# Editing a minibinder against shikimate kinase

Target, shikimate kinase from Sporolactobacillus: MIYMTGFMGAGKTTVGTALSKKLNVHVYDTDMMVERDQNKSVQDVFRDEGEAFFRSCETHVLKKLATRKENAIVTTGGGIVMSPDNRALMKASGSIIFLYCDIKTVKSRLVNDRTRPLLQKFQGTELDHLYKKRMAAYLDATHVINVTAKSVETVVFEILSLMYQTSPDWISC

Starting minibinder, 69 residues: SEFLRIVRRIKNAKTPEEVQRLLAELKGALERRGYHKLAAKVAIIQLLDPDMWAPMVNMLEKNIREALQ

Structure prediction before any mutation:
């Protein structure tokens, strides 16, 4: 398993989808899996049950993924890293690739994104606090890649290069 | 270890300029010894605002100790 982590707006889904096509593997999204398990949206899970329950739902999803015997890409919710148990599960069952994007680029992308419930209420200062709060947890990853000002193709190439060096049996030539 | 001595100097540094110089020294030492994953993390830390450095350096120290086991 390759787990894609990063702050909202870092491009996890776009990069994860492109990488999955290059590797010919499935992609799973932890937020979509939580929604399937709970039969309601992530927004409703947060509103109805709170953050602690949502983190436990993420842990359950990660445990289900860890039992699979397939190589796949997993795109993760922006806050999944805040649980040390979630980071340990991901490291035990695969590798964490953190996509670092600078805060200015994140803010620019988020202005146009209306699909994330937390984004609709944030102003720049609140977003800065969240970004700073999560950064140490994001850096507790297997690999870090700076995606700022890079094309999706360049980022995918960098990930594939890392995999050739560290997990060559993942890649069929 | 050489890395942990540099980390200690980073924690004791008095100016942002000194922290940046020590981070560059640490990154170079990690790269020369083949610790490319850790060096990549140092490079990210150098891009962050100075008020973020202390918790990042603490996380980096933990990862260095894990790598040296």
């Amino acid at each position: 398993m390759i787990y894609m982590t990063g702050f909202m707006g870092a491009g996890k889904t776009t990069v994860g989808t492109a990488l999955s096509k290059k590797l010919n593997v499935h992609v799973y999204d932890t937020d979509m899996m939580v929604e399937r398990d709970q039969n309601k949206s992530v927004q409703d899970v947060f509103r109805d049950e709170g953050e602690a329950f949502f983190r436990s739902c993420e842990t359950h999803v990660l445990k289900k993924l860890a039992t699979r015997k397939e190589n796949a890409i997993v795109t993760t919710g922006g806050g999944i890293v805040m649980s040390p148990d979630n980071r340990a599960l991901m490291k035990a069952s695969g590798s964490i690739i953190f996509l670092y994007c600078d805060i200015k680029t994140v803010k620019s992308r988020l202005v146009n994104d209306r699909t994330r419930p937390l984004l609709q209420k944030f102003q720049g200062t609140e977003l800065d606090h969240l970004y700073k709060k999560r950064m140490a947890a994001y850096l507790d990853a297997t690999h870090v890649i700076n995606v700022t000002a890079k094309s999706v193709e360049t980022v995918v190439f960098e990930i594939l290069s890392l995999m050739y060096q560290t997990s060559p049996d993942w890649i069929s030539c | 270890s050489e890395f942990l001595r540099i980390v200690r100097r980073i924690k004791n540094a008095k100016t942002p300029e000194e922290v940046q110089r020590l981070l560059a020294e640490l990154k170079g030492a990690l790269e020369r010894r083949g610790y490319h994953k850790l060096a990549a993390k140092v490079a990210i830390i150098q891009l962050l605002d100075p008020d973020m450095w202390a918790p990042m350096v603490n996380m980096l120290e933990k990862n260095i100790r894990e790598a040296l086991q």

The target site combines a helical surface (K132, M135, A136, L139), a loop (D140 to T142) and strand residues (Y100, H143, V144, N146). The binder meets it with helices 3 and 4 and their connecting loop. All structures and rankings here are computed, so statements about binding are predictions, not measurements. Each variant is built on and compared with the baseline, the best design so far.

## D51→E

Problem. Binder D51, in helix 4, forms a salt bridge with target K132. What does lengthening it to glutamate do?

Solution. The variant ranks about the same, and the baseline stays. E51 keeps the bridge, suggesting that either acid can reach the flexible lysine.

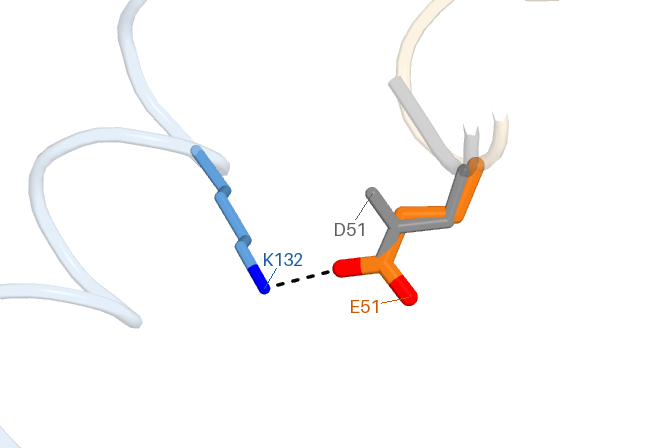
D51→E beside target K132, with the old side chain gray, the new one orange and target residues blue. In every panel, a dashed line is a polar contact in that particular model; a bond that most other predictions lack is treated as absent in the text.

## I44→N

Problem. In helix 3, binder I44 rests against target Y100, L139 and N146. How does asparagine fare there?

Solution. It ranks far worse, and no reliable bound pose emerges. A polar amide probably makes a poor substitute for isoleucine against this largely hydrophobic patch.

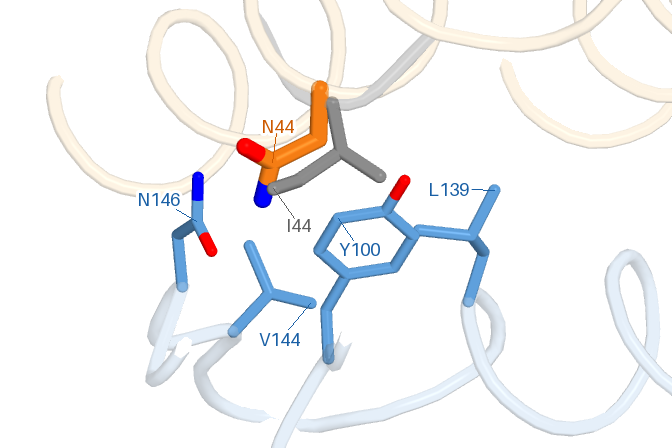
I44→N laid onto the baseline pose, with target Y100, L139, V144 and N146.

## D49→E/W53→Y

Problem. Binder loop residue D49 only grazes target K132, while W53 in helix 4 has no consistent target contact. What follows from a longer acid and a smaller aromatic?

Solution. The pair ranks better and becomes the baseline. E49 forms a salt bridge with target K132, binder L47 gains contact with target Y100, and Y53 still makes no steady contact. Glutamate's extra reach is a plausible cause, but neither edit is tested alone.

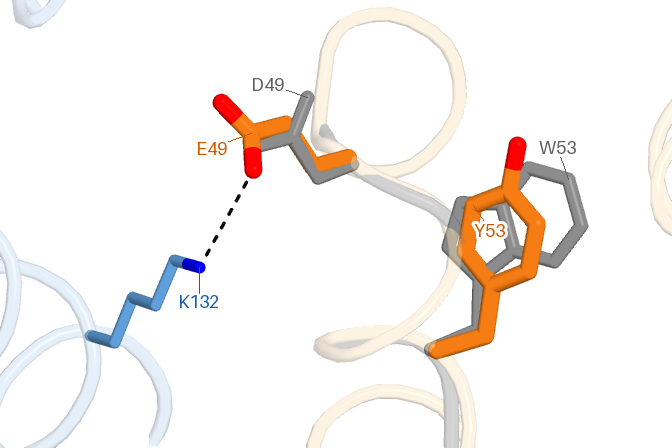
D49→E/W53→Y, shown with target K132.

## M56→Y/N63→K

Problem. In binder helix 4, M56 lies against target M135, A136 and L139, and N63 hydrogen-bonds to target D140. How do tyrosine and lysine compare?

Solution. Together they rank far worse. Y56 keeps the same partners, while K63 forms a salt bridge with target D140 but approaches the target's positive K91. Binder M52 loses target M135, and binder M59 loses target D140. Ring bulk, charge repulsion or both may be responsible.

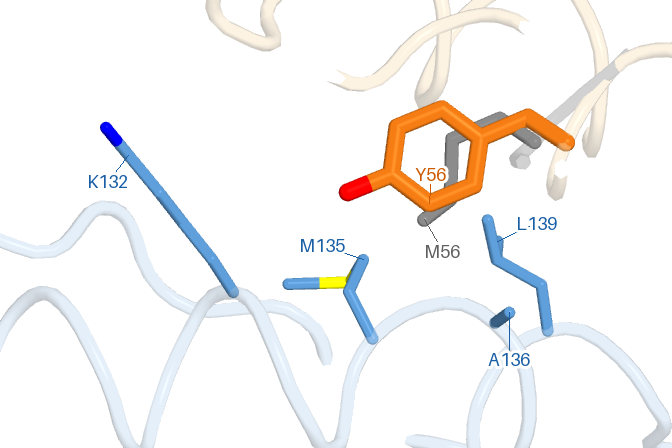
M56→Y among target K132, M135, A136 and L139.

## I44→W/D51→S

Problem. Binder I44 now contacts target Y100, L139, V144 and N146, and D51 pairs with target K132. What happens with tryptophan and serine in their places?

Solution. The result ranks far worse, with no dependable placement on the target. Tryptophan may be too large for the patch, and serine cannot form a salt bridge, but the two effects cannot be separated.

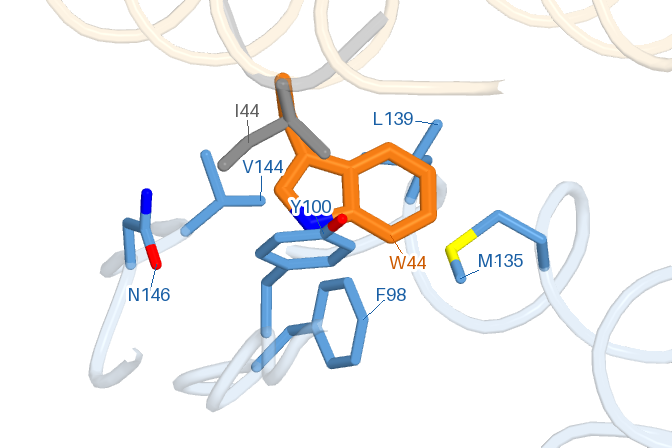
I44→W laid onto the baseline pose, with target F98, Y100, M135, L139, V144 and N146.

## I44→R

Problem. Arginine replaces binder I44 against target Y100, L139, V144 and N146. Where does this variant rank?

Solution. It ranks far worse and lacks a credible pose. Burying a charge here is probably costly. Like the asparagine and tryptophan variants, this fits a preference for a medium-sized hydrophobic side chain.

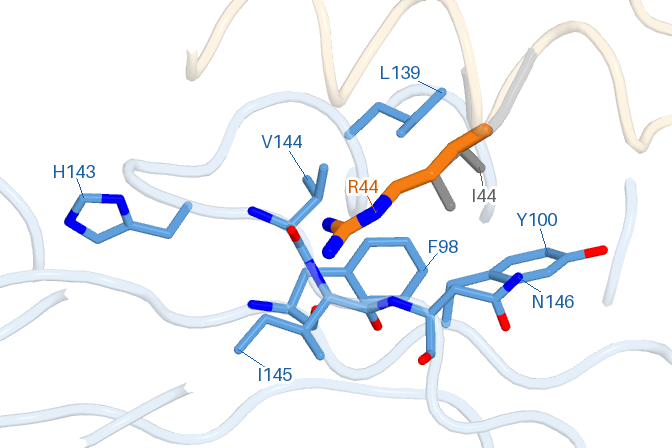
I44→R laid onto the baseline pose, with target residues including Y100, L139, V144 and N146.

## K37→R/I45→V

Problem. Along binder helix 3, K37 touches target H143 and I45 touches target L139. What do two conservative edits change?

Solution. The ranking is essentially level, so neither is kept. R37 still meets H143, while V45 only brushes L139. Binder I44 loses target V144, and binder M56 loses target L139. The interface apparently tolerates this looser packing.

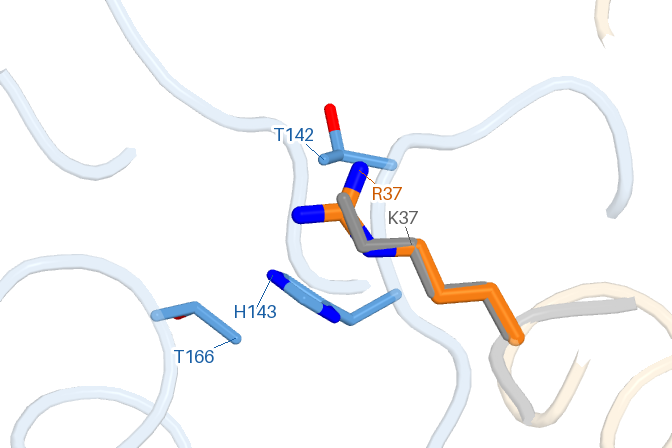
K37→R near target T142, H143 and T166.

## A40→L/I44→V

Problem. Binder A40, in helix 3, skims target V144, while I44 covers target Y100, L139, V144 and N146. What if the first grows and the second shrinks?

Solution. This variant ranks far worse, and its bound arrangement is uncertain. Leucine may crowd the interface, or valine may underfill it. The pair alone cannot tell us which.

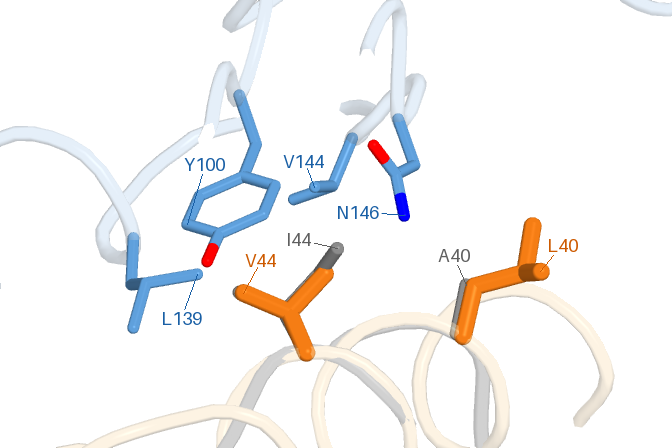
A40→L/I44→V with target Y100, L139, V144 and N146.

## L48→Y/M56→D

Problem. Binder loop residue L48 contacts target Y100 and M135, and M56 contacts target M135, A136 and L139. How do a ring at 48 and an acid at 56 fare?

Solution. They rank far worse, yielding no trustworthy pose. Aspartate probably suits the nonpolar surface poorly, although the bulkier tyrosine could also contribute.

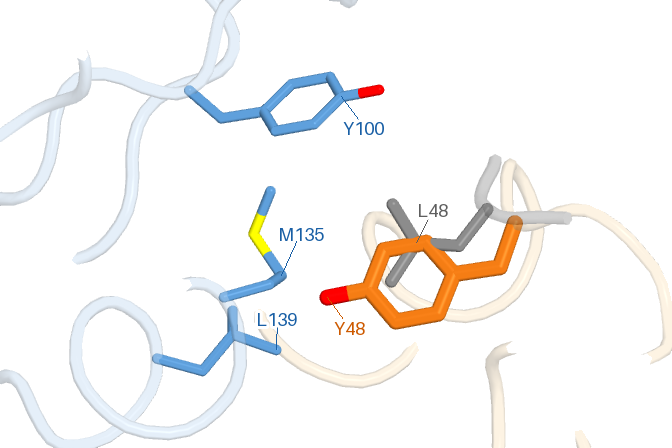
L48→Y laid onto the baseline pose, with target Y100, M135 and L139.

## M52→F

Problem. Binder M52, in helix 4, nestles against target K132 and M135. What is the effect of phenylalanine?

Solution. The edit ranks worse. F52 keeps both partners and adds target Y131, and binder D51 gains packing against K132. However, binder E49 loses its salt bridge, and binder I44 and M56 lose target V144 and L139, respectively. The rigid ring may shift the interface where flexible methionine adapts.

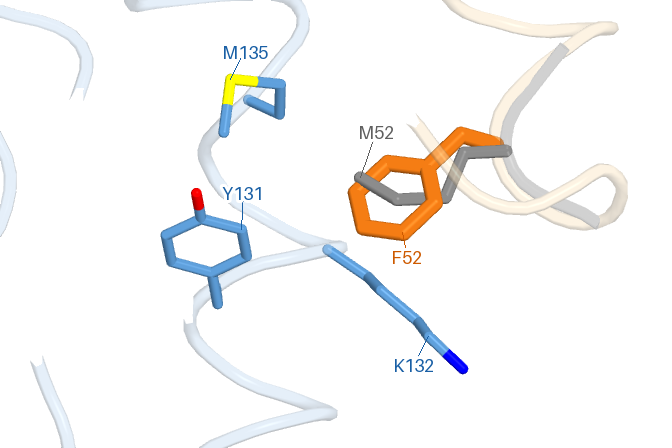
M52→F beside target Y131, K132 and M135.

## K37→R

Problem. Binder K37, which leans on target H143, becomes arginine with no accompanying edit. How does it compare?

Solution. The variant ranks on a par with the baseline, which is retained. R37 holds the H143 contact, though binder L47 loses target Y100. Either long, positive side chain seems acceptable.

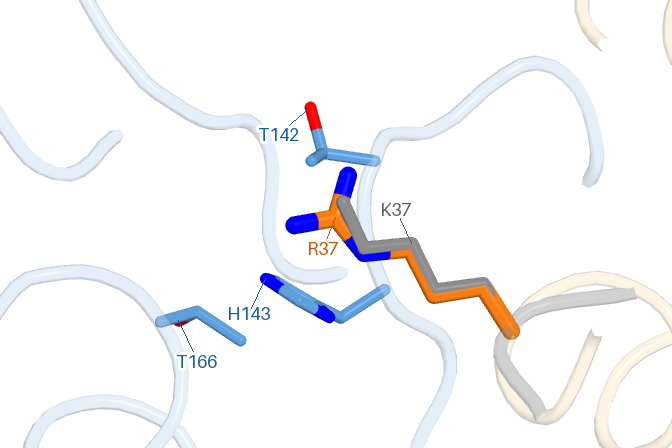
K37→R with target T142, H143 and T166.

## I45→Y

Problem. Binder I45 sits against target L139. What does tyrosine do in this helix 3 position?

Solution. It ranks far worse, and the binder cannot be placed with confidence. Since valine was tolerated in an earlier pair, the large, polar-tipped ring probably fits poorly.

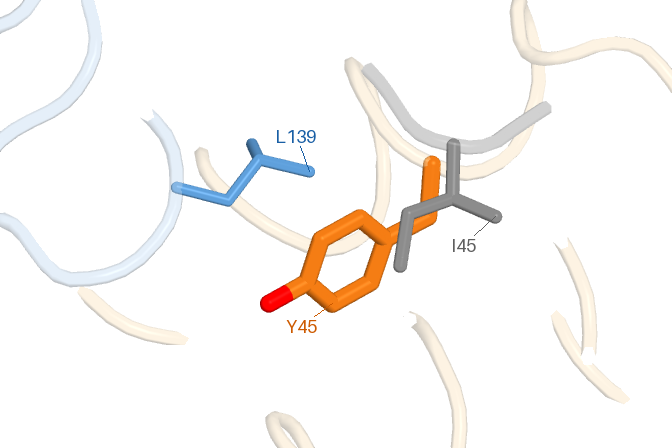
I45→Y laid onto the baseline pose, beside target L139.

## A40→G/K41→R

Problem. Binder A40 lightly touches target V144. Its helix 3 neighbour K41 contacts V144 too and hydrogen-bonds to the target backbone at L139 and A141. What comes of glycine and arginine here?

Solution. The combination ranks far worse. R41 keeps the hydrogen bonds but loses V144, and G40 has no stable contact. Binder I44, M56 and M59 lose target N146, L139 and D140, respectively, although M59 gains target A136. Glycine may loosen the helix, or arginine's broader tip may disturb the fit.

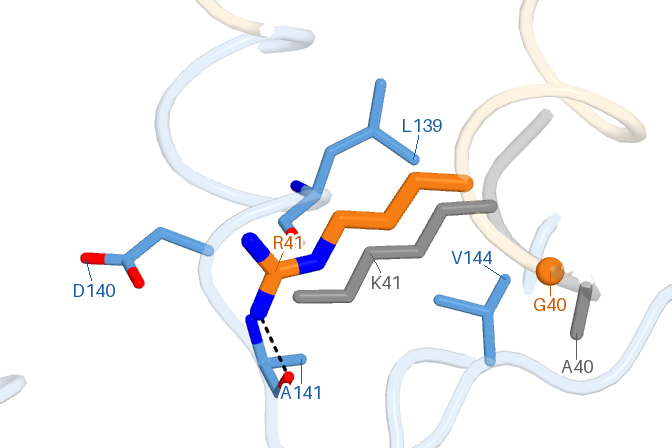
A40→G/K41→R with target L139, D140, A141 and V144.

## A40→L

Problem. Binder A40 makes only glancing contact with target V144. What happens when leucine is the sole edit?

Solution. Leucine ranks far worse. It still hardly reaches V144, and binder L47 loses target Y100, changes that do little to explain so large a drop. The position may need alanine's small size. This edit could also account for the A40→L/I44→V result, leaving valine's effect at 44 unresolved.

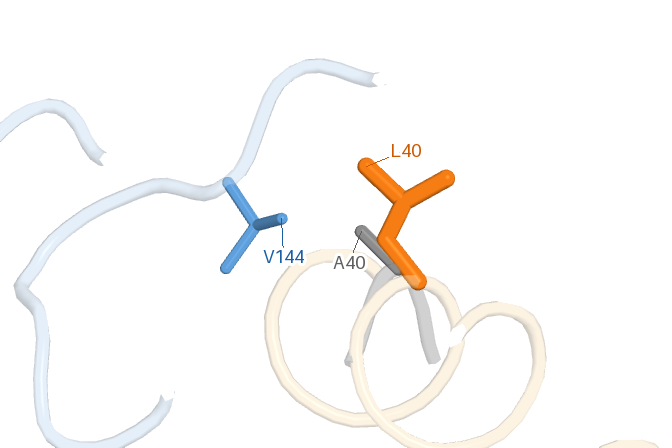
A40→L beside target V144.

## M59→Q

Problem. In the baseline, binder M59 of helix 4 lies against target D140. How does glutamine, similar in length but polar, perform?

Solution. It ranks better and is carried forward as the baseline. Q59 contacts target A136, L139 and D140, and binder K41 gains packing against L139. Binder K62 no longer sits close to the like-charged target R87, while binder I44 loses target N146 and binder L48 loses target M135. An amide may suit this border between nonpolar and acidic surface better than methionine does.

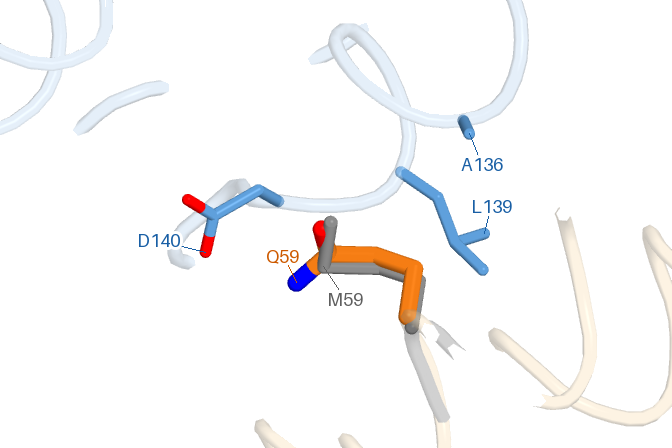
M59→Q with target A136, L139 and D140.

## R33→K/M52→E

Problem. Binder R33, in helix 2, has no lasting target contact, whereas M52 touches target K132 and M135. What results from lysine at 33 and an acid at 52?

Solution. The variant ranks far worse, with no convincing complex. Glutamate might pair with K132, but would probably sacrifice nonpolar packing against M135. That makes it the likelier cause, though it is not tested alone.

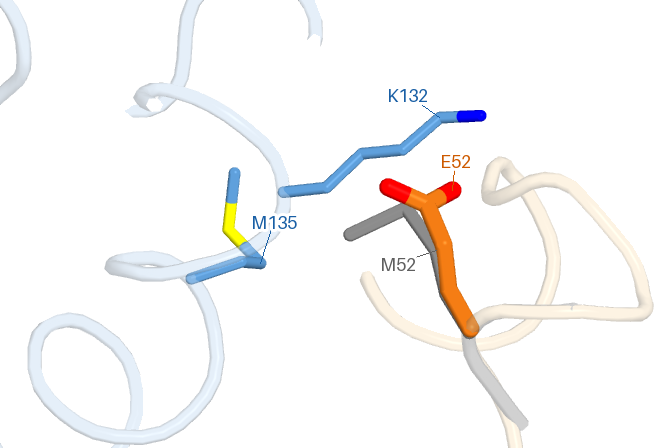
M52→E with target K132 and M135.

## What this target wants from a binder

The best design carries D49→E/W53→Y/M59→Q. It ranks far better than the start, and its interface is predicted with confidence.

Final sequence: SEFLRIVRRIKNAKTPEEVQRLLAELKGALERRGYHKLAAKVAIIQLLEPDMYAPMVNQLEKNIREALQ

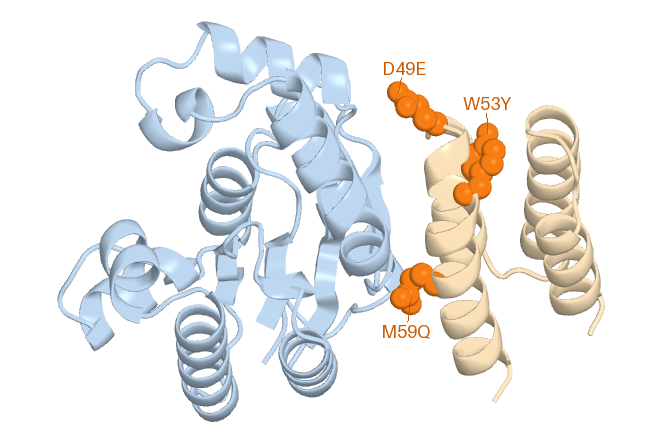
The final complex, with the target pale blue, the binder pale orange and side chains that differ from the start as orange spheres.

The predictions favor a core of medium-sized hydrophobic side chains: binder I44, I45, L47, L48, M52 and M56, covering target Y100, M135, A136, L139 and V144. Beside it, they favor alanine at binder position 40 and retain K41, which hydrogen-bonds to the target backbone.

Around the rim they favor polar groups: acids at binder positions 49 and 51 for target K132, and binder Q59 and N63 near target D140. Binder position 51 accepts either acid, and 37 accepts lysine or arginine.

Single edits argue against asparagine or arginine at binder position 44, leucine at 40, and aromatic rings at 45 or 52. Paired edits suggest, less directly, avoiding acids at 52 and 56 and large rings at 44, 48 and 56.